A minibinder against a PIN domain nuclease

The target was a PIN domain nuclease from the Bacteroidota/Chlorobiota group. Its binding site was mostly helical, a nonpolar surface bordered by lysines and acidic residues. All structures and outcomes described here were computed, and none was measured.

Target sequence: MRKLFLDTNIVLDLLAKRHPFYESAAILFSMADKNKVNLFVSSLTFANTNYVLSKFKSPQKAREILKLFKLLVKVQPIDDKIIELALNDEKFIDFEDGLQYYAALKCGAEGLITRDLKGFKRAKIPVMTAESYLSSIK

Starting binder: NDDDEERISERLVKAIIAFAKAEAEEDDGDEDDEERRRRRRRVEALAKLLELVMKLFDDDYDEEFDDDDRRRRRRQ

This is the structural model for those sequences.
Amino acid sequence: MRKLFLDTNIVLDLLAKRHPFYESAAILFSMADKNKVNLFVSSLTFANTNYVLSKFKSPQKAREILKLFKLLVKVQPIDDKIIELALNDEKFIDFEDGLQYYAALKCGAEGLITRDLKGFKRAKIPVMTAESYLSSIK
Amino acid sequence: NDDDEERISERLVKAIIAFAKAEAEEDDGDEDDEERRRRRRRVEALAKLLELVMKLFDDDYDEEFDDDDRRRRRRQ
Repeated sequence: MRKLFLDTNIVLDLLAKRHPFYESAAILFSMADKNKVNLFVSSLTFANTNYVLSKFKSPQKAREILKLFKLLVKVQPIDDKIIELALNDEKFIDFEDGLQYYAALKCGAEGLITRDLKGFKRAKIPVMTAESYLSSIK
Repeated sequence: NDDDEERISERLVKAIIAFAKAEAEEDDGDEDDEERRRRRRRVEALAKLLELVMKLFDDDYDEEFDDDDRRRRRRQ
């Protein structure tokens, strides 16, 4: 089964309906089972997403969304080793990008989906947008 | 105008959901009953999620956001 790691912004594109990226995110999730892909996120993604959704709507609506979203993904915990690796890797100017990158490596992701290709430019696994990924599988 | 855009967005989301459900219903010969049940649960969850997100954040989202702003100002 193939593994793809989604950065938090891809998740927000879906869960907060952020135009114009929402459609590619929705299609990505709709095709995951057919393409036999496991979609991974970090445990940090749930905390960040809950914070954003709670501000835009309410804690109750955020929880409703996240309960459904939890059924669509597998969660890679941010553990002590991932934190240590991210802290020691200064090529990630954004510390949270480092955490997500090492989470993607830990879960064995064969690719990382993001809108910020430059932020992951030195990644040792393929990095692409949701739209680019969808084009690659037809 | 806004009603037309909302209906188009709703139809697009429903079409995506219907396409995913049709693909999920296809028999993958190697799949056992528990895997099939989990896959159906994911498709149902995705359908509910997309519906919920569209209701909360669609073009009516701007109206809802304005309403929340006005309520907050009154309370202050």

The binder's second helix supplied most of the starting interface, setting L46, L49, L50, L52, V53, L56 and F57 against the target. Its first helix reached target E23, I27 and K34. Each variant was made from the current lead, initially this design, and judged against it.

K48L, in the second helix, was predicted to be harmless but no improvement, and was not kept. Lysine and leucine both rested against target L68, suggesting that the carbon chain mattered here more than the charge.

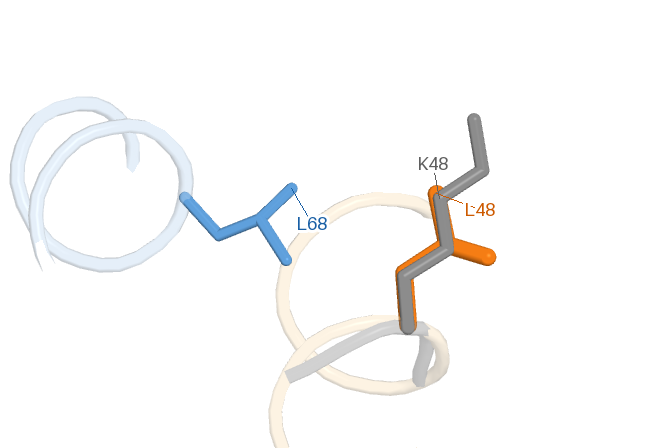
K48L beside target L68, with the old side chain gray, the new one orange and target residues blue. The close-ups each come from a single predicted structure, whose polar contacts are dashed; the discussion ignores those that don't recur across predictions.

E26F with L56G weakened the modelled interaction. Binder position 26, in a loop, had no steady contact either way. Glycine at 56 kept the backbone hydrogen bond to target K57 but gave up leucine's packing against K61 and I65. That loss, perhaps with glycine's poor helix propensity, seemed the likelier cause, though neither substitution was tested alone.

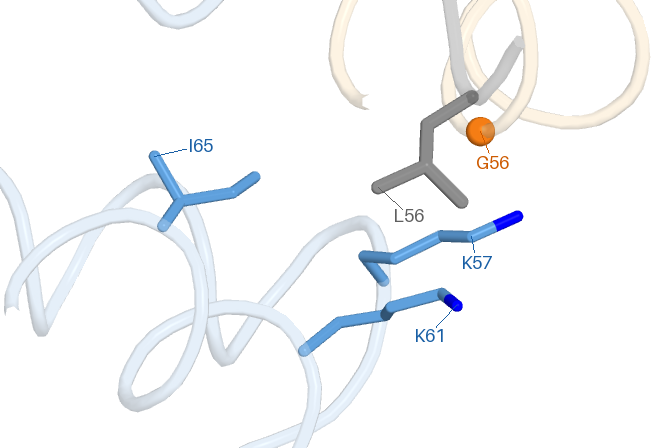
L56G with target K57, K61 and I65.

R39V left computed binding about level and was not adopted. Both side chains touched target D33 from the second helix, so the positive charge appeared dispensable here.

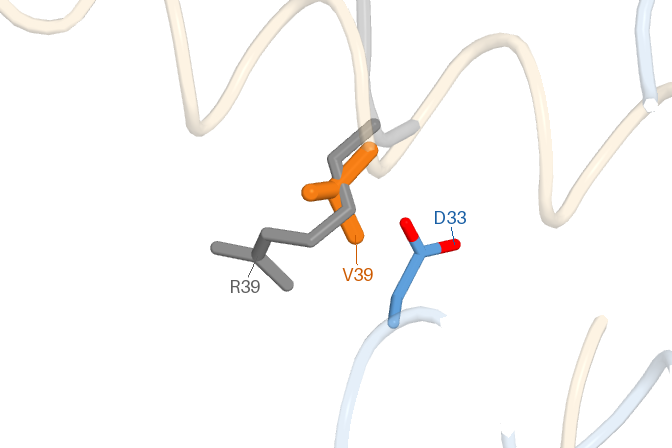
R39V beside target D33.

L46Q with L56T made the design far less likely to bind, by the model, which could no longer place it reliably. Binder L46 had nestled among target F29, S30 and L72, and binder L56 against K61 and I65. Making both ends of this nonpolar stretch more polar probably made it harder to bury.

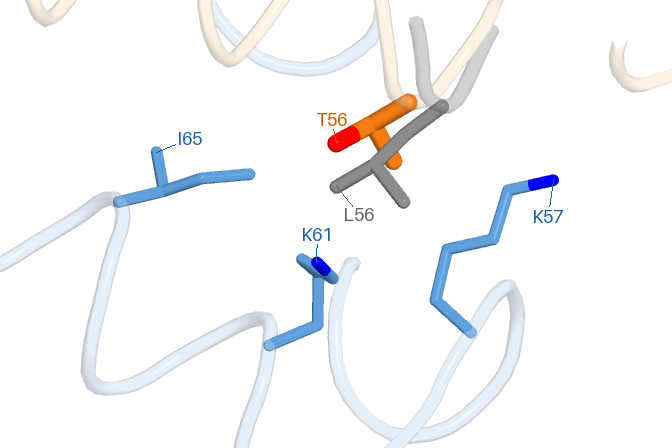
L56T with target K57, K61 and I65.

L46K with L50I sent computed binding sharply down. No dependable complex emerged. Lysine would have brought a charge up against target F29 and L72, a plausible penalty, although isoleucine may also have disturbed the contact of binder position 50 with target Y22.

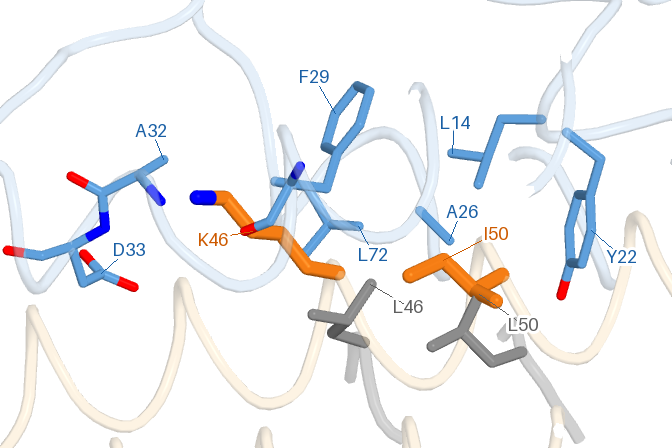
L46K and L50I laid onto the earlier pose, with target L14, Y22, A26, F29, A32, D33 and L72.

L56I made little difference in silico, and leucine stayed. Isoleucine still met target K61 and I65, and leaned on K57 in place of the backbone hydrogen bond. Another nonpolar side chain of the same size apparently sufficed.

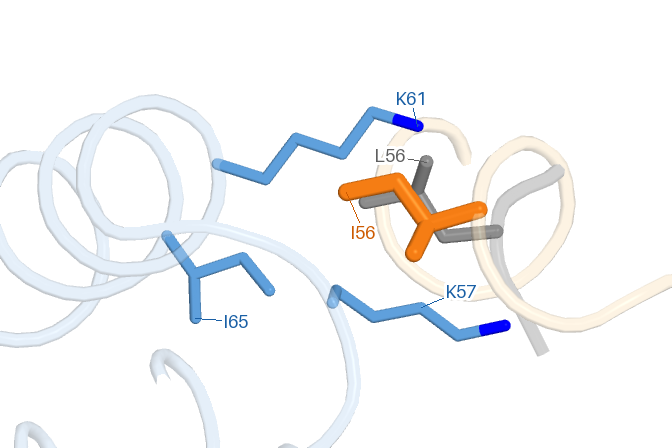
L56I with target K57, K61 and I65.

L49V with V53A was predicted to be very harmful, leaving the binder's placement uncertain. Binder L49 had occupied a hydrophobic pocket formed by target L15, I65, L68 and F69, while V53, a helical turn along, covered target L15 and K17. Shortening both probably left the middle of the interface underfilled.

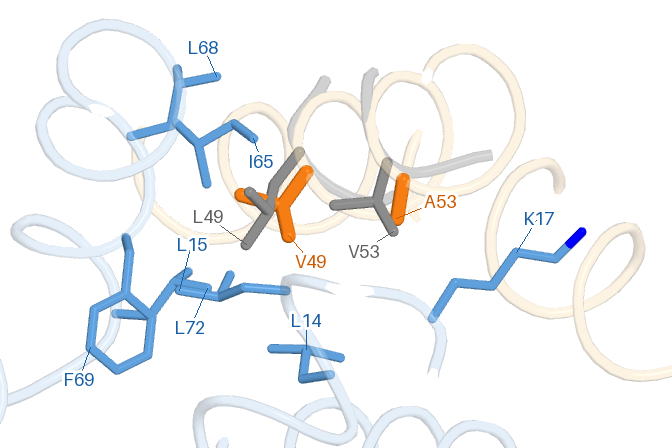
L49V and V53A with target L14, L15, K17, I65, L68, F69 and L72.

E23R, in the binder's first helix, strengthened the modelled interaction and became the current lead. Glutamate had formed a salt bridge with target K34, whereas arginine paired with neighbouring D33. Binder I16, R42 and V43 also gained contacts with target A26, L72 and D33 respectively, while binder R39 left D33. Since one salt bridge replaced another, the benefit may have come partly from closer seating of the helices.

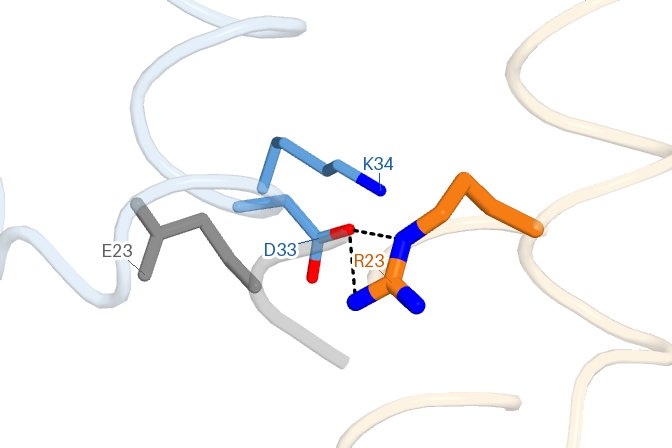
E23R with target D33 and K34, the old binder laid onto the new pose.

L49F greatly underperformed the current lead in silico and gave no trustworthy pose. Phenylalanine kept the position hydrophobic, so its large, rigid ring probably failed to fit among target L15, I65, L68 and F69.

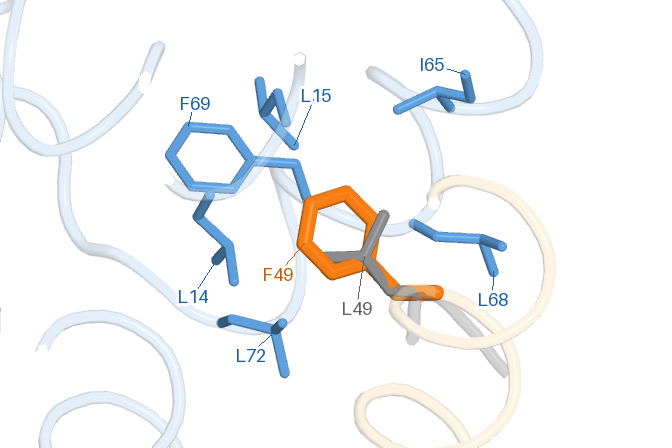
L49F with target L14, L15, I65, L68, F69 and L72.

R42Y with L50W made the modelled interaction much weaker. In the second helix, tyrosine exchanged arginine's salt bridge to target D33 for simple packing and a hydrogen bond to the backbone of target F29. Tryptophan met target L14 and A26 instead of Y22, which also lost its contact with binder V53. Either the missing charge pair or the added bulk could have been responsible.

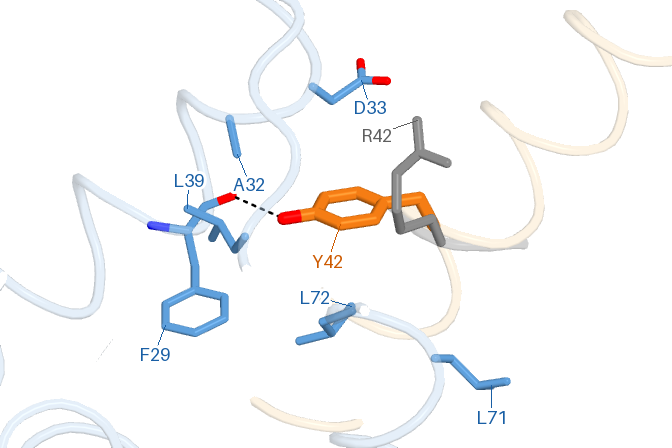
R42Y with target F29, A32, D33, L39, L71 and L72.

With L52F and F57A, computed binding fell steeply. The ring of binder F57 had lain against target A16, K17, F56 and K57, whereas alanine only grazed K57. Phenylalanine at 52 traded target E64 for K61 while keeping I65. The binder shifted, and its L56 lost the backbone hydrogen bond and its contacts with target K61 and I65. The ring at 57 may have anchored this end of the helix, though its effect was not isolated.

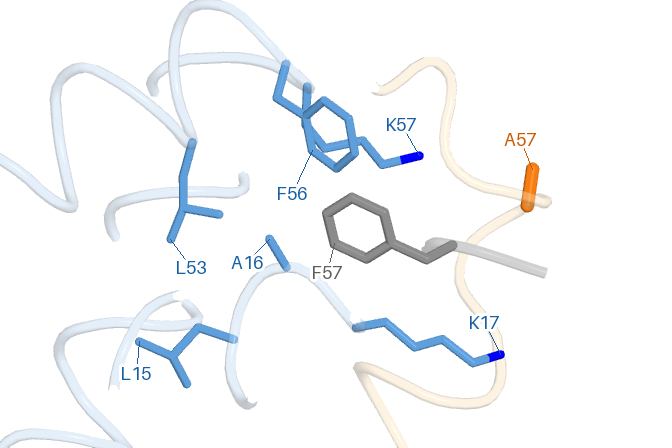
F57A with target L15, A16, K17, L53, F56 and K57.

R41M with L52F, both in the second helix, was predicted to be harmful. Methionine preserved the contact with target L71, and phenylalanine added target K61 to E64 and I65. Elsewhere, however, binder R23 lost its salt bridge, and binder R42 and V43 lost their packing against target L72 and D33. Those losses seemingly outweighed the local gain.

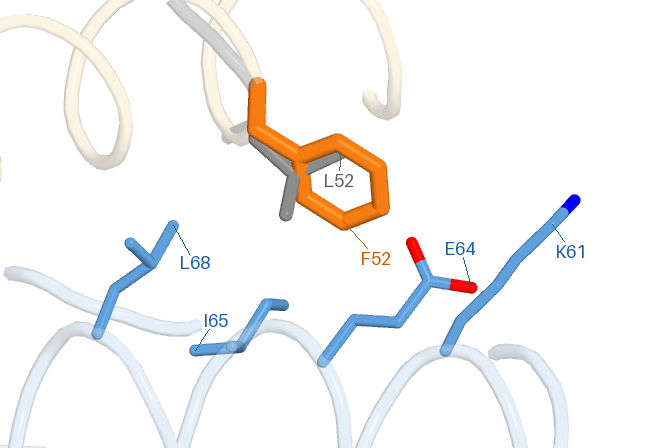
L52F with target K61, E64, I65 and L68.

L52K with L56K left the design far less likely to bind, by the model, with no reliable docking arrangement. Both leucines had covered target I65. The lysines probably spoiled that packing while bringing positive charge near target K57 and K61.

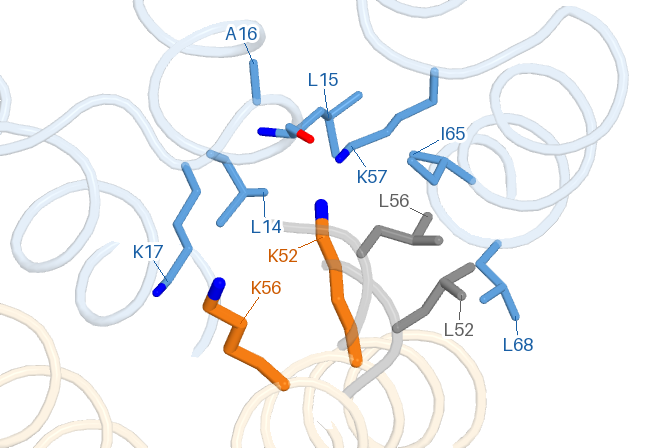
L52K and L56K laid onto the earlier pose, with target L14, L15, A16, K17, K57, I65 and L68.

V13I with L49I raised computed binding, and both were carried forward. In the first helix, position 13 still touched target Y22, now with a larger side chain. Isoleucine at 49 kept target L15, L68 and F69 and exchanged I65 for L72. Binder A45 gained target L68 and binder F57 gained target L53, while binder L52 and L56 left I65. A better nonpolar fit was plausible, but neither substitution could be credited alone.

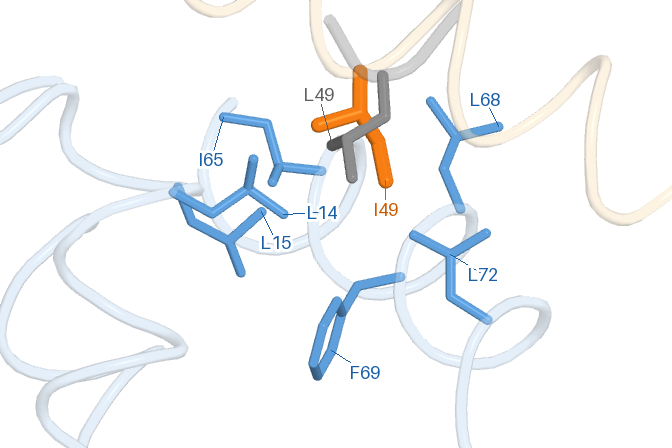
L49I with target L14, L15, I65, L68, F69 and L72.

I16L with A20L outperformed the current lead in silico and replaced it. Leucine at 16 kept target A26 and I27, while leucine at 20 reached target S30, where alanine had made no steady contact. Binder F19 gained target M31 and binder R39 regained D33, although binder R42, I49 and L50 lost target L72, L15 and Y22 respectively. Together, the pair probably engaged the first helix more fully.

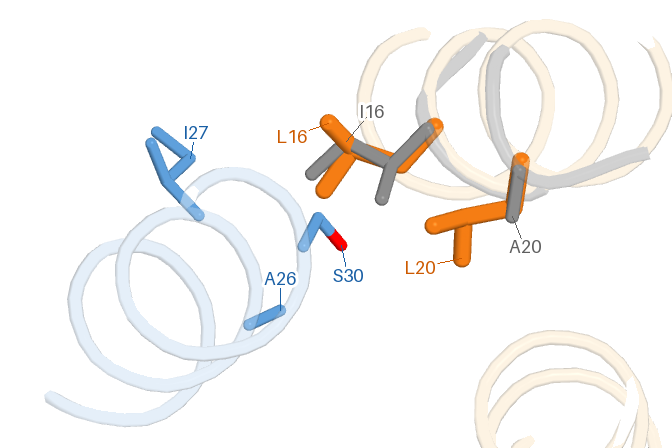
I16L and A20L with target A26, I27 and S30.

S9D with M54L lowered computed binding. In the first helix, serine had formed a hydrogen bond to target E23. Aspartate touched target H19 but lost that bond and put a negative charge beside E23. Binder position 54 only brushed target K17 either way, so repulsion seemed the likelier explanation, despite a new salt bridge from binder D58 to K17.

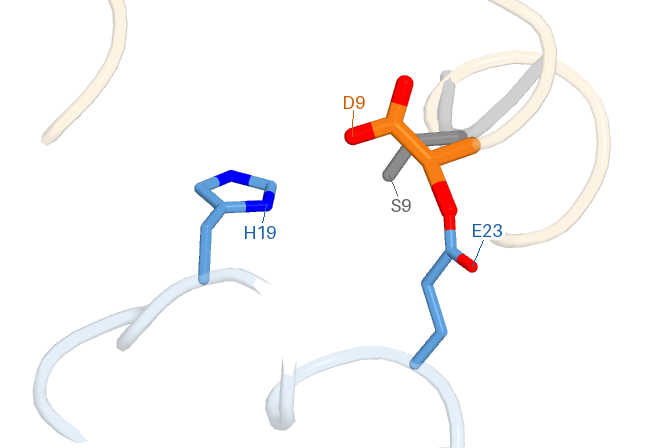
S9D with target H19 and E23.

The best design carried V13I, I16L, A20L, E23R and L49I. It far outperformed the starting binder in silico, and its interface was predicted with confidence.

Final binder: NDDDEERISERLIKALIAFLKARAEEDDGDEDDEERRRRRRRVEALAKILELVMKLFDDDYDEEFDDDDRRRRRRQ

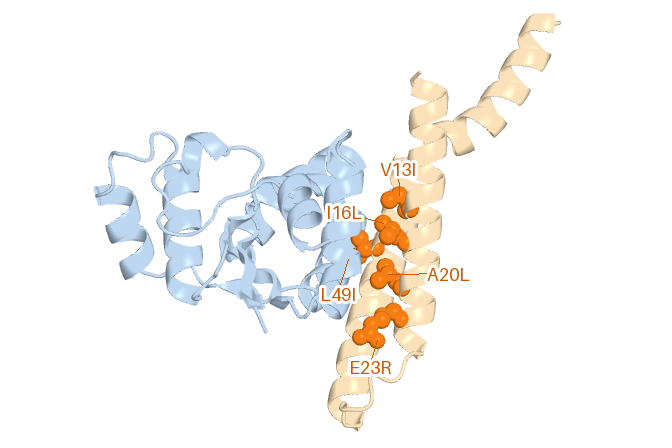
The final complex, with the target pale blue, the binder pale orange and side chains that differ from the start as orange spheres.

The predictions favored a binder with a closely fitted hydrophobic face on its second helix. That meant leucine at 46 against target F29 and L72, isoleucine or leucine at 49 against target L68 and F69, aliphatic residues at 50, 52, 53 and 56, and phenylalanine at 57. On the first helix they favored medium-sized nonpolar side chains at 13, 16 and 20, facing target Y22, A26, I27 and S30. At the edges, the preferred design held arginines at 23 and 42 beside target D33 and a neutral hydrogen bond donor at 9 beside target E23, while binder positions 39 and 48 tolerated nonpolar replacements.

The clearest single change to avoid was phenylalanine at 49. Paired substitutions also argued, less specifically, against polar or charged residues at 46, 52 and 56, smaller side chains at 49, 53, 56 and 57, aromatic bulk at 42, 50 and 52, and an acid facing target E23.